Mutating a minibinder against an Actinomadura DUF1508 protein

Target, a DUF1508 domain-containing protein from Actinomadura: MRFQRYRTSDGQISWRFLTANHRLVALSPQGFPDEEHAAAAIRVVQLNAASASMDFSSDRGGMWTWAMRLEQVVVAISAHPYGRRREADSAAGRFRLQAAEARLDPWVAGRGEQRPRRRPVVLDC

Starting binder: NERERFEKEMKRFYKKAKKRIKKAKSKEARKLFEEFEDFYKFFSRRFKKDPKDESKFKLDNIFYYYKLLFRAYRKKLEKLLKKQ

Backbone model:
């Protein structure tokens, strides 16, 4: 489990949370001016994950997402929707525990957005 | 203003914690203080110079992140230093 910073097409720096198998679990809710600002945002999540609130939302298609919130600010969001609220709830609970102990990968200036694979195996984020 | 008030609050705590950490026996406390010191220096150097277009980067949210981060460092450091 690890946080990784990357550059989006608009030039901002965002972060993603990855499994050992490189599957996306969570994303930053916004871009940041540079990699140091993103690192500070990641450290907020690492230090406060245990006390953070989790909000759950559904779309018109019945798919569920989670958001991690500290007081008034969303600090992390699910990378993928889930078919059931219970699945989103379980995924949010796992992220809370994993984020507190996950490492931050070294910054790599050329690292970009994770492209979709040619055929995703199973979408379970 | 709020940013100036926050700066003064962080500086006050930084000076206090820096004196206390010299007497600390805990390796954990010293490591956490080094992380806080890096953040404090980053804030002093970068944030004060960066906010030219706050709406573009949602800098109010980022400023709030820094307040949360400082509160987390302060809470953890105070707990570790009280055990000394």
């Amino acid at each position: 489990m690890r946080f990784q910073r990357y550059r989006t097409s608009d030039g901002q720096i965002s972060w993603r949370f990855l499994t050992a198998n490189h599957r996306l679990v969570a994303l930053s809710p916004q871009g940041f001016p540079d990699e140091e600002h993103a690192a500070a945002a990641i450290r907020v999540v690492q230090l406060n994950a245990a006390s953070a609130s989790m909000d759950f939302s559904s779309d018109r298609g019945g798919m569920w997402t989670w958001a991690m919130r500290l007081e008034q600010v969303v600090v992390a969001i699910s990378a993928h929707p889930y078919g059931r609220r219970r699945e989103a709830d379980s995924a949010a609970g796992r992220f809370r525990l994993q984020a507190a102990e996950a490492r931050l990968d070294p910054w790599v200036a050329g690292r970009g957005e994770q492209r979709p694979r040619r055929r995703p195996v199973v979408l379970d984020c | 203003n709020e940013r100036e008030r926050f700066e003064k609050e962080m500086k006050r705590f930084y000076k206090k914690a820096k004196k206390r950490i010299k007497k600390a026996k805990s390796k954990e406390a010293r490591k956490l203080f080094e992380e806080f010191e890096d953040f404090y220096k980053f804030f002093s150097r970068r944030f004060k110079k960066d906010p030219k277009d706050e709406s573009k980067f949602k800098l109010d949210n980022i400023f709030y992140y820094y307040k949360l981060l400082f509160r987390a460092y302060r809470k953890k450091l105070e707990k570790l230093l009280k055990k000394q």

All structures and binding outcomes here were predicted by computer, and none was measured.

1. F42Y lowered predicted affinity. Phe42, in the binder's second helix, had rested against Glu36 and His37 on a target helix. The tyrosine mutant could not be placed reliably, so its contacts were unknown. Tyrosine adds only a hydroxyl, which suggests little room for extra size or polarity here.

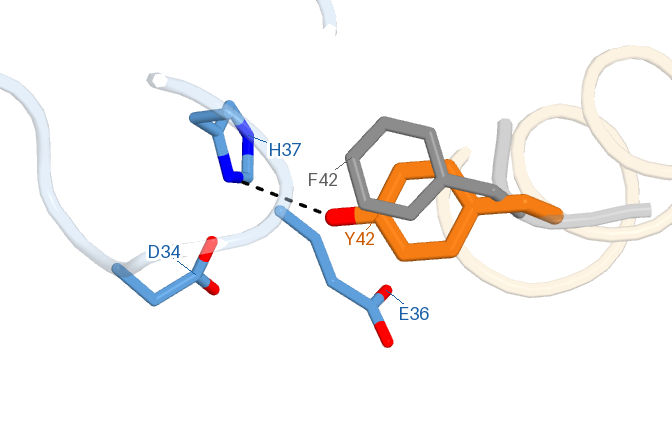
F42Y beside target Asp34, Glu36 and His37, with the old side chain gray, the new one orange and target residues blue. Here and below, any dashes link polar atoms that lie close in one sampled model; the text follows the consensus of the predictions, so the two can differ.

2. With R45Y, predicted affinity fell sharply. Binder Arg45, about a turn further along, had formed a salt bridge with target Glu36. This mutant also lacked a dependable pose, but a neutral ring cannot replace that charge pairing, and its loss was a likely cause.

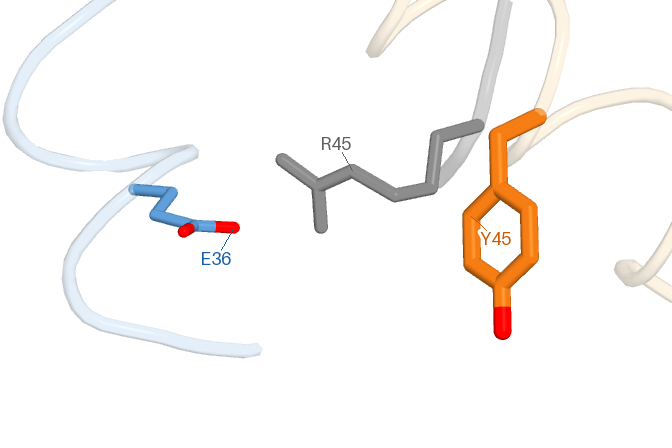
R45Y next to target Glu36.

3. R46W + L68I left predicted affinity about level. Binder Arg46 had made salt bridges to target Asp34 and Glu36, whereas tryptophan packed against and hydrogen-bonded to target His37. In the binder's third helix, Ile68 kept leucine's contact with target Leu70 but lost Val44, while binder Asn61 gained packing on target Val73. Gains and losses may have cancelled, and the starting binder remained the working design.

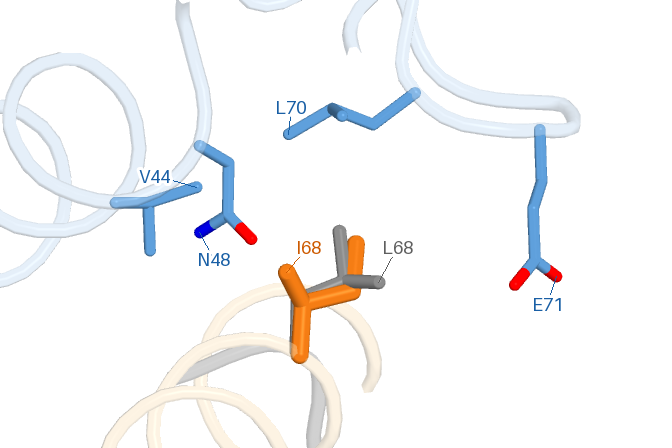
L68I among target Val44, Asn48, Leu70 and Glu71.

4. Predicted affinity rose with N61T, which became the working design. Asn61, in the binder's third helix, had hydrogen-bonded to Gln30 in a target loop, while threonine only grazed target Gln30 and Val73. That hydrogen bond was apparently dispensable, though the contacts did not explain the gain.

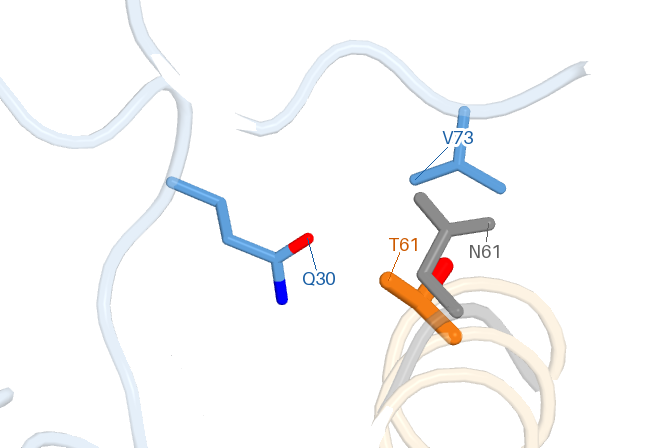
N61T near target Gln30 and Val73.

5. F42W + Y73W brought a fall in predicted affinity. Binder Trp42 packed against and hydrogen-bonded to target Glu36 but lost phenylalanine's contact with His37. Binder Trp73 lay on target Leu47 as tyrosine had. Among other shifts, the salt bridge from binder Arg45 to target Glu36 disappeared. A larger ring at 42 may have disturbed that patch, consistent with F42Y, but Y73W could have contributed.

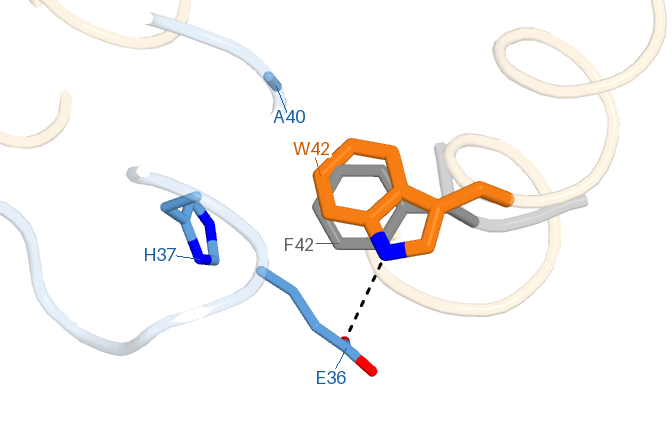
F42W with target Glu36, His37 and Ala40.

6. For E35R + Y65D, predicted affinity dropped steeply. Binder Glu35 had formed a salt bridge with target Arg43, and binder Tyr65 had nestled among target Phe32, Ala41, Val44 and Val75. No trustworthy pose emerged. Either mutation could have been responsible, since one would set a positive charge against another and the other would put a carboxylate into a hydrophobic pocket.

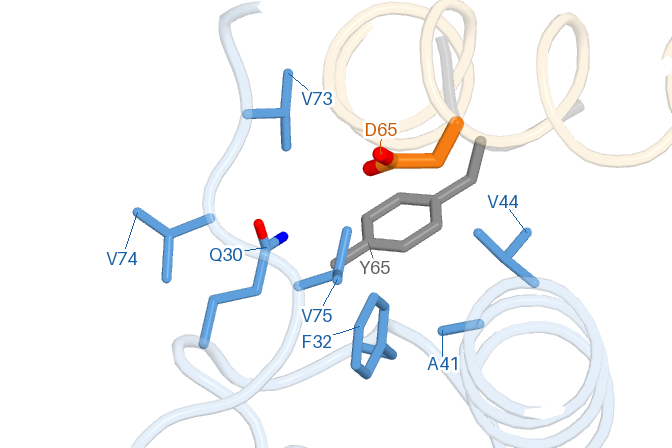
Y65D, laid onto the earlier design's pose, with target Gln30, Phe32, Ala41, Val44, Val73, Val74 and Val75.

7. K76H reduced predicted affinity. Lys76, late in the binder's third helix, had leaned on target Leu47. Histidine kept that packing and added a hydrogen bond to the Leu47 backbone, so the local contacts did not explain the fall. Elsewhere, binder Asp50 lost a hydrogen bond to target His37, though that may have been incidental.

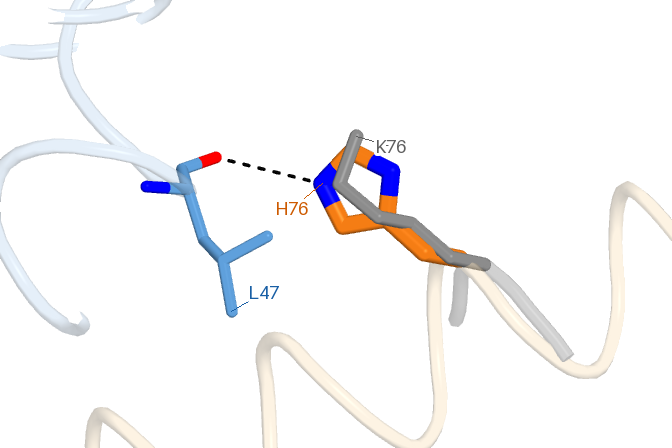
K76H against target Leu47.

8. D50S + Y65F made little difference to predicted affinity and was not kept. In a binder loop, Ser50 gave up aspartate's hydrogen bond to target His37. Binder Phe65 still packed against target Phe32, Ala41 and Val75, exchanging Val44 for Val73, and binder Tyr66 gained contact with target Ala40. The ring at 65 seemed to matter more than its hydroxyl.

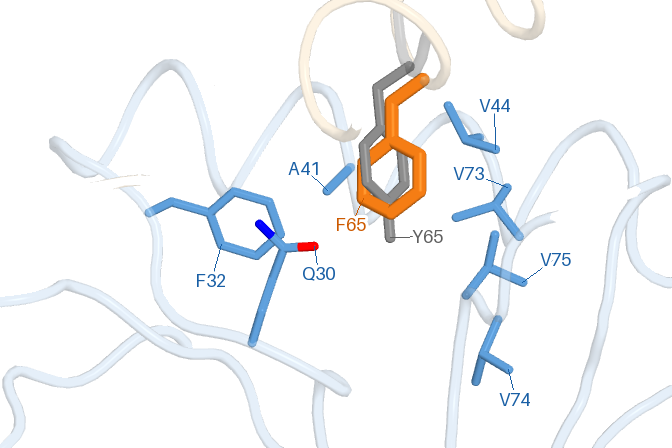
Y65F amid target Gln30, Phe32, Ala41, Val44, Val73, Val74 and Val75.

9. Predicted affinity held steady with Y64L. Binder Tyr64 had packed against target Glu71 and Val73 and hydrogen-bonded to Glu71. Leucine retained only Val73, but binder Leu68 picked up both target residues, perhaps compensating. Binder Asp50 again lost its bond to target His37, here at no evident cost. The working design stayed as it was.

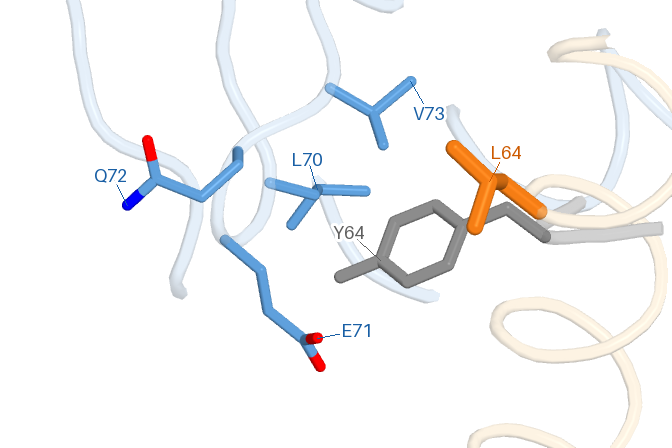
Y64L beside target Leu70, Glu71, Gln72 and Val73.

10. R46Q + Y64R raised predicted affinity, and both mutations were carried forward. Binder Gln46 kept arginine's packing on target His37 but gave up a salt bridge to Asp34. Binder Arg64 stayed on target Val73 and lost tyrosine's contacts with Glu71. Binder Leu68 gained Val73, and the Asp50 bond to target His37 went again. A positive charge near target Glu71 might have helped, but Arg64 showed no salt bridge, and neither mutation was tested alone.

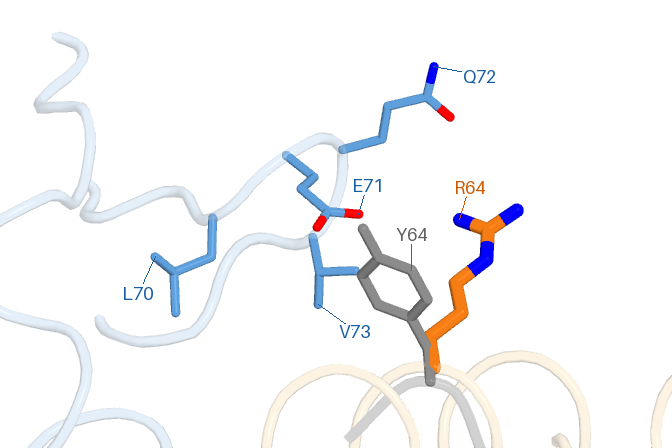
Y64R alongside target Leu70, Glu71, Gln72 and Val73.

11. With L59S + K75R, predicted affinity climbed, and this mutant became the working design. Binder loop position 59 had no lasting target contact as leucine or serine. Lys75 in the third helix had none either, but arginine reached target Asn48 with a hydrogen bond. Its longer side chain suits an amide partner and offered a plausible explanation, although serine could have helped indirectly.

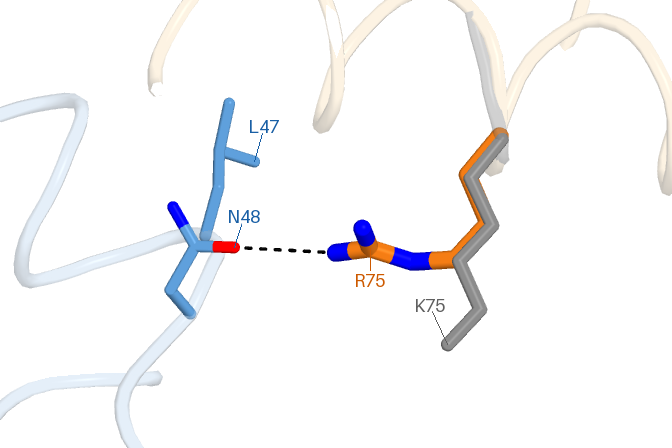
K75R near target Leu47 and Asn48.

12. K76H, on this newer working design, left predicted affinity essentially unchanged and was not adopted. Binder His76 traded lysine's packing on target Leu47 for a hydrogen bond to that residue's backbone. Compared with mutant 7, this suggested that the mutation's cost depended on the surrounding sequence.

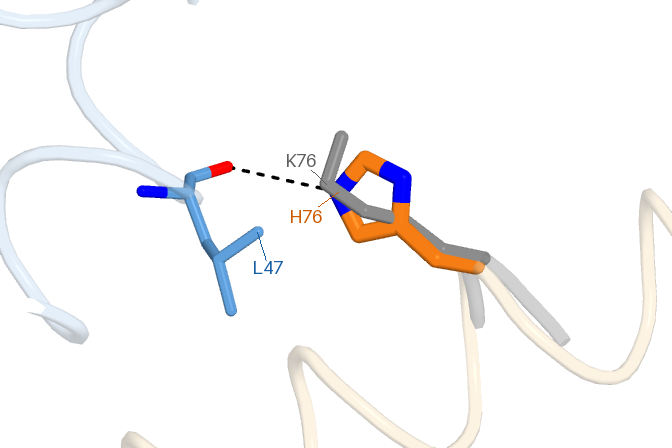
K76H next to target Leu47.

13. D50E increased predicted affinity and joined the working design. By now binder Asp50 had no persistent contact with the target, and glutamate made none either. The charge was the same and the side chain slightly longer. An effect on the binder's own loop was possible, but the contacts offered no explanation.

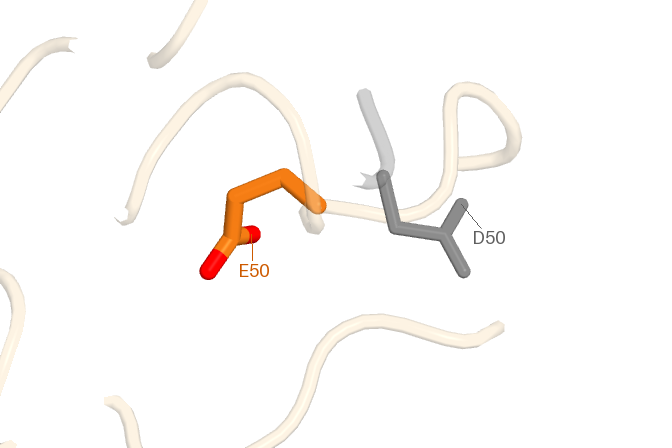
D50E, with the old binder laid onto the new pose and no target residue close enough to draw.

14. Predicted affinity declined with E35D + K56F. The shorter Asp35 kept the binder's salt bridge to target Arg43 but lost glutamate's packing against it. Binder loop residue Lys56 had made no steady contact, whereas phenylalanine settled on target His37. Binder Thr61 also gained packing on target Gln30, and binder Lys76 a hydrogen bond to the target's Leu47 backbone. These additions brought no net benefit, perhaps because the new ring intruded where other binder residues already surrounded His37.

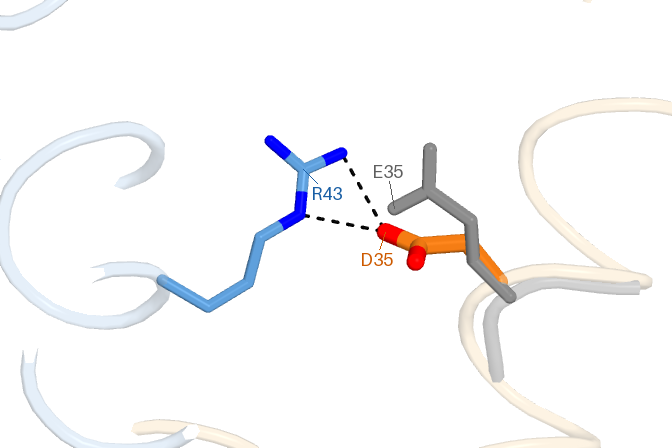
E35D opposite target Arg43.

15. K49R + Y65L sent predicted affinity down. Binder position 49, in the second helix, had no stable target contact with either side chain. Tyr65 had touched target Phe32, Ala41, Val44, Val73 and Val75, but leucine reached only Phe32. An underfilled pocket was the likelier cause, fitting the earlier tolerance of phenylalanine, although Y65L was not tested alone.

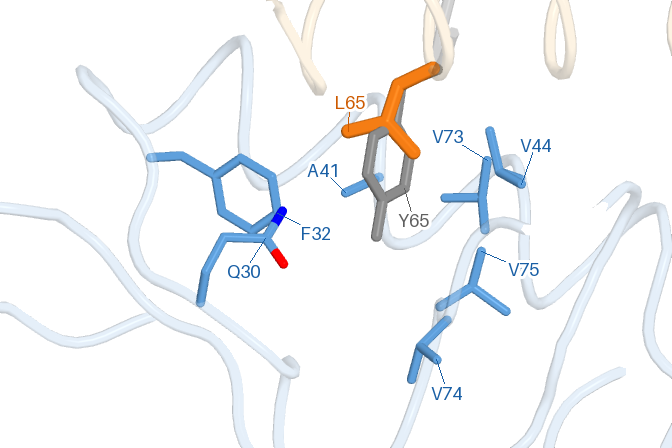
Y65L among target Gln30, Phe32, Ala41, Val44, Val73, Val74 and Val75.

16. A72G + K76H had no clear effect on predicted affinity and was set aside. Binder Ala72 had packed against target Leu47, while glycine merely brushed Leu47 and Asn48. Binder His76 kept lysine's packing on Leu47 and hydrogen-bonded to its backbone. Either the alanine methyl contributed little or histidine made up for it.

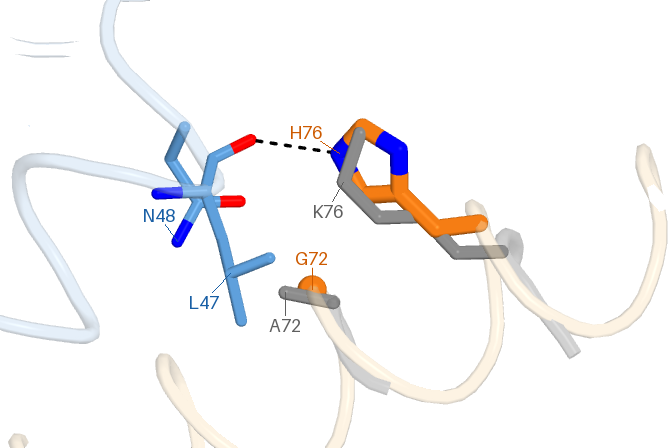
A72G + K76H beside target Leu47 and Asn48.

17. Under E35D + K76H, predicted affinity stayed about the same, so the working design stood. Binder Asp35 again kept the salt bridge to target Arg43 without glutamate's packing, and binder His76 added its backbone hydrogen bond while still resting on target Leu47. The tolerance of aspartate here pointed toward K56F as the problem in mutant 14, without proving it.

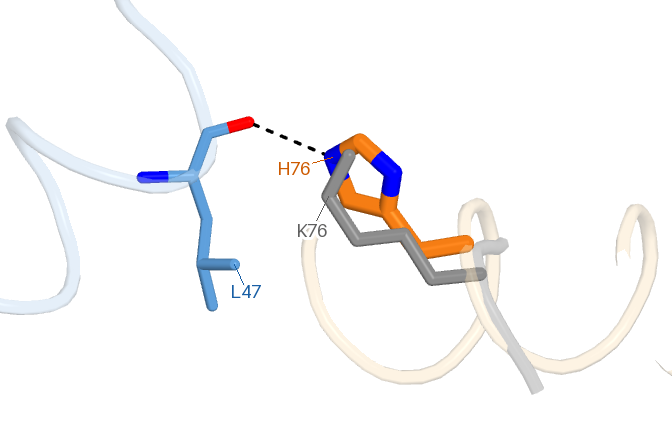
K76H with target Leu47.

The best design was mutant 13, carrying R46Q + D50E + L59S + N61T + Y64R + K75R. Its predicted affinity was far above the starting binder's, and its interface was modelled with confidence.

Final binder: NERERFEKEMKRFYKKAKKRIKKAKSKEARKLFEEFEDFYKFFSRQFKKEPKDESKFKSDTIFRYYKLLFRAYRRKLEKLLKKQ

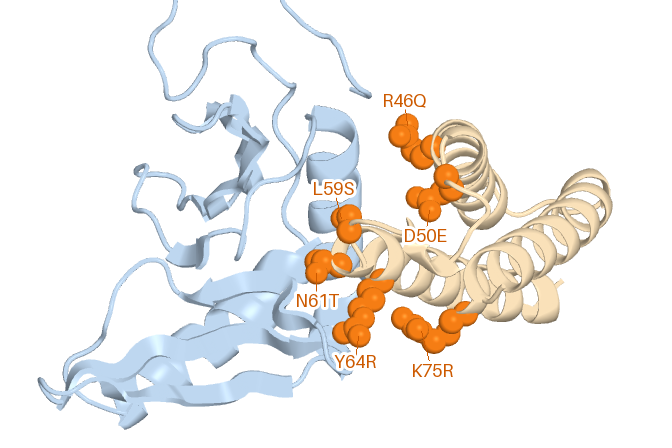
The whole final complex, with the target pale blue, the binder pale orange and side chains that differ from the start shown as orange spheres.

Overall, the predictions favored a binder whose third helix laid hydrophobic side chains across the target's helix and strands. Position 65 appeared to need an aromatic ring, tyrosine or phenylalanine, for the pocket around target Phe32, Ala41, Val44, Val73 and Val75. Binder Ile62, Tyr66, Leu68 and Leu69 packed nearby, while Ala72, Tyr73 and Lys76 covered target Leu47. On the second helix, phenylalanine was preferred at 42, against target Glu36 and His37.

Around that core, the favored designs paired binder Arg45 with target Glu36, an acid at 35 with target Arg43, binder Arg71 with target Glu71, and binder Arg75 with target Asn48. Binder positions 46 and 64 accepted varied side chains, with glutamine and arginine doing best as a pair, and Thr61 and Glu50 helped for unclear reasons. The predictions argued against larger rings at 42, losing the charge at 45, and leucine or aspartate at 65, and more tentatively against arginine at 35 or phenylalanine at 56. An added hydrogen bond was no guarantee of progress, as His76 made one repeatedly and never raised predicted affinity.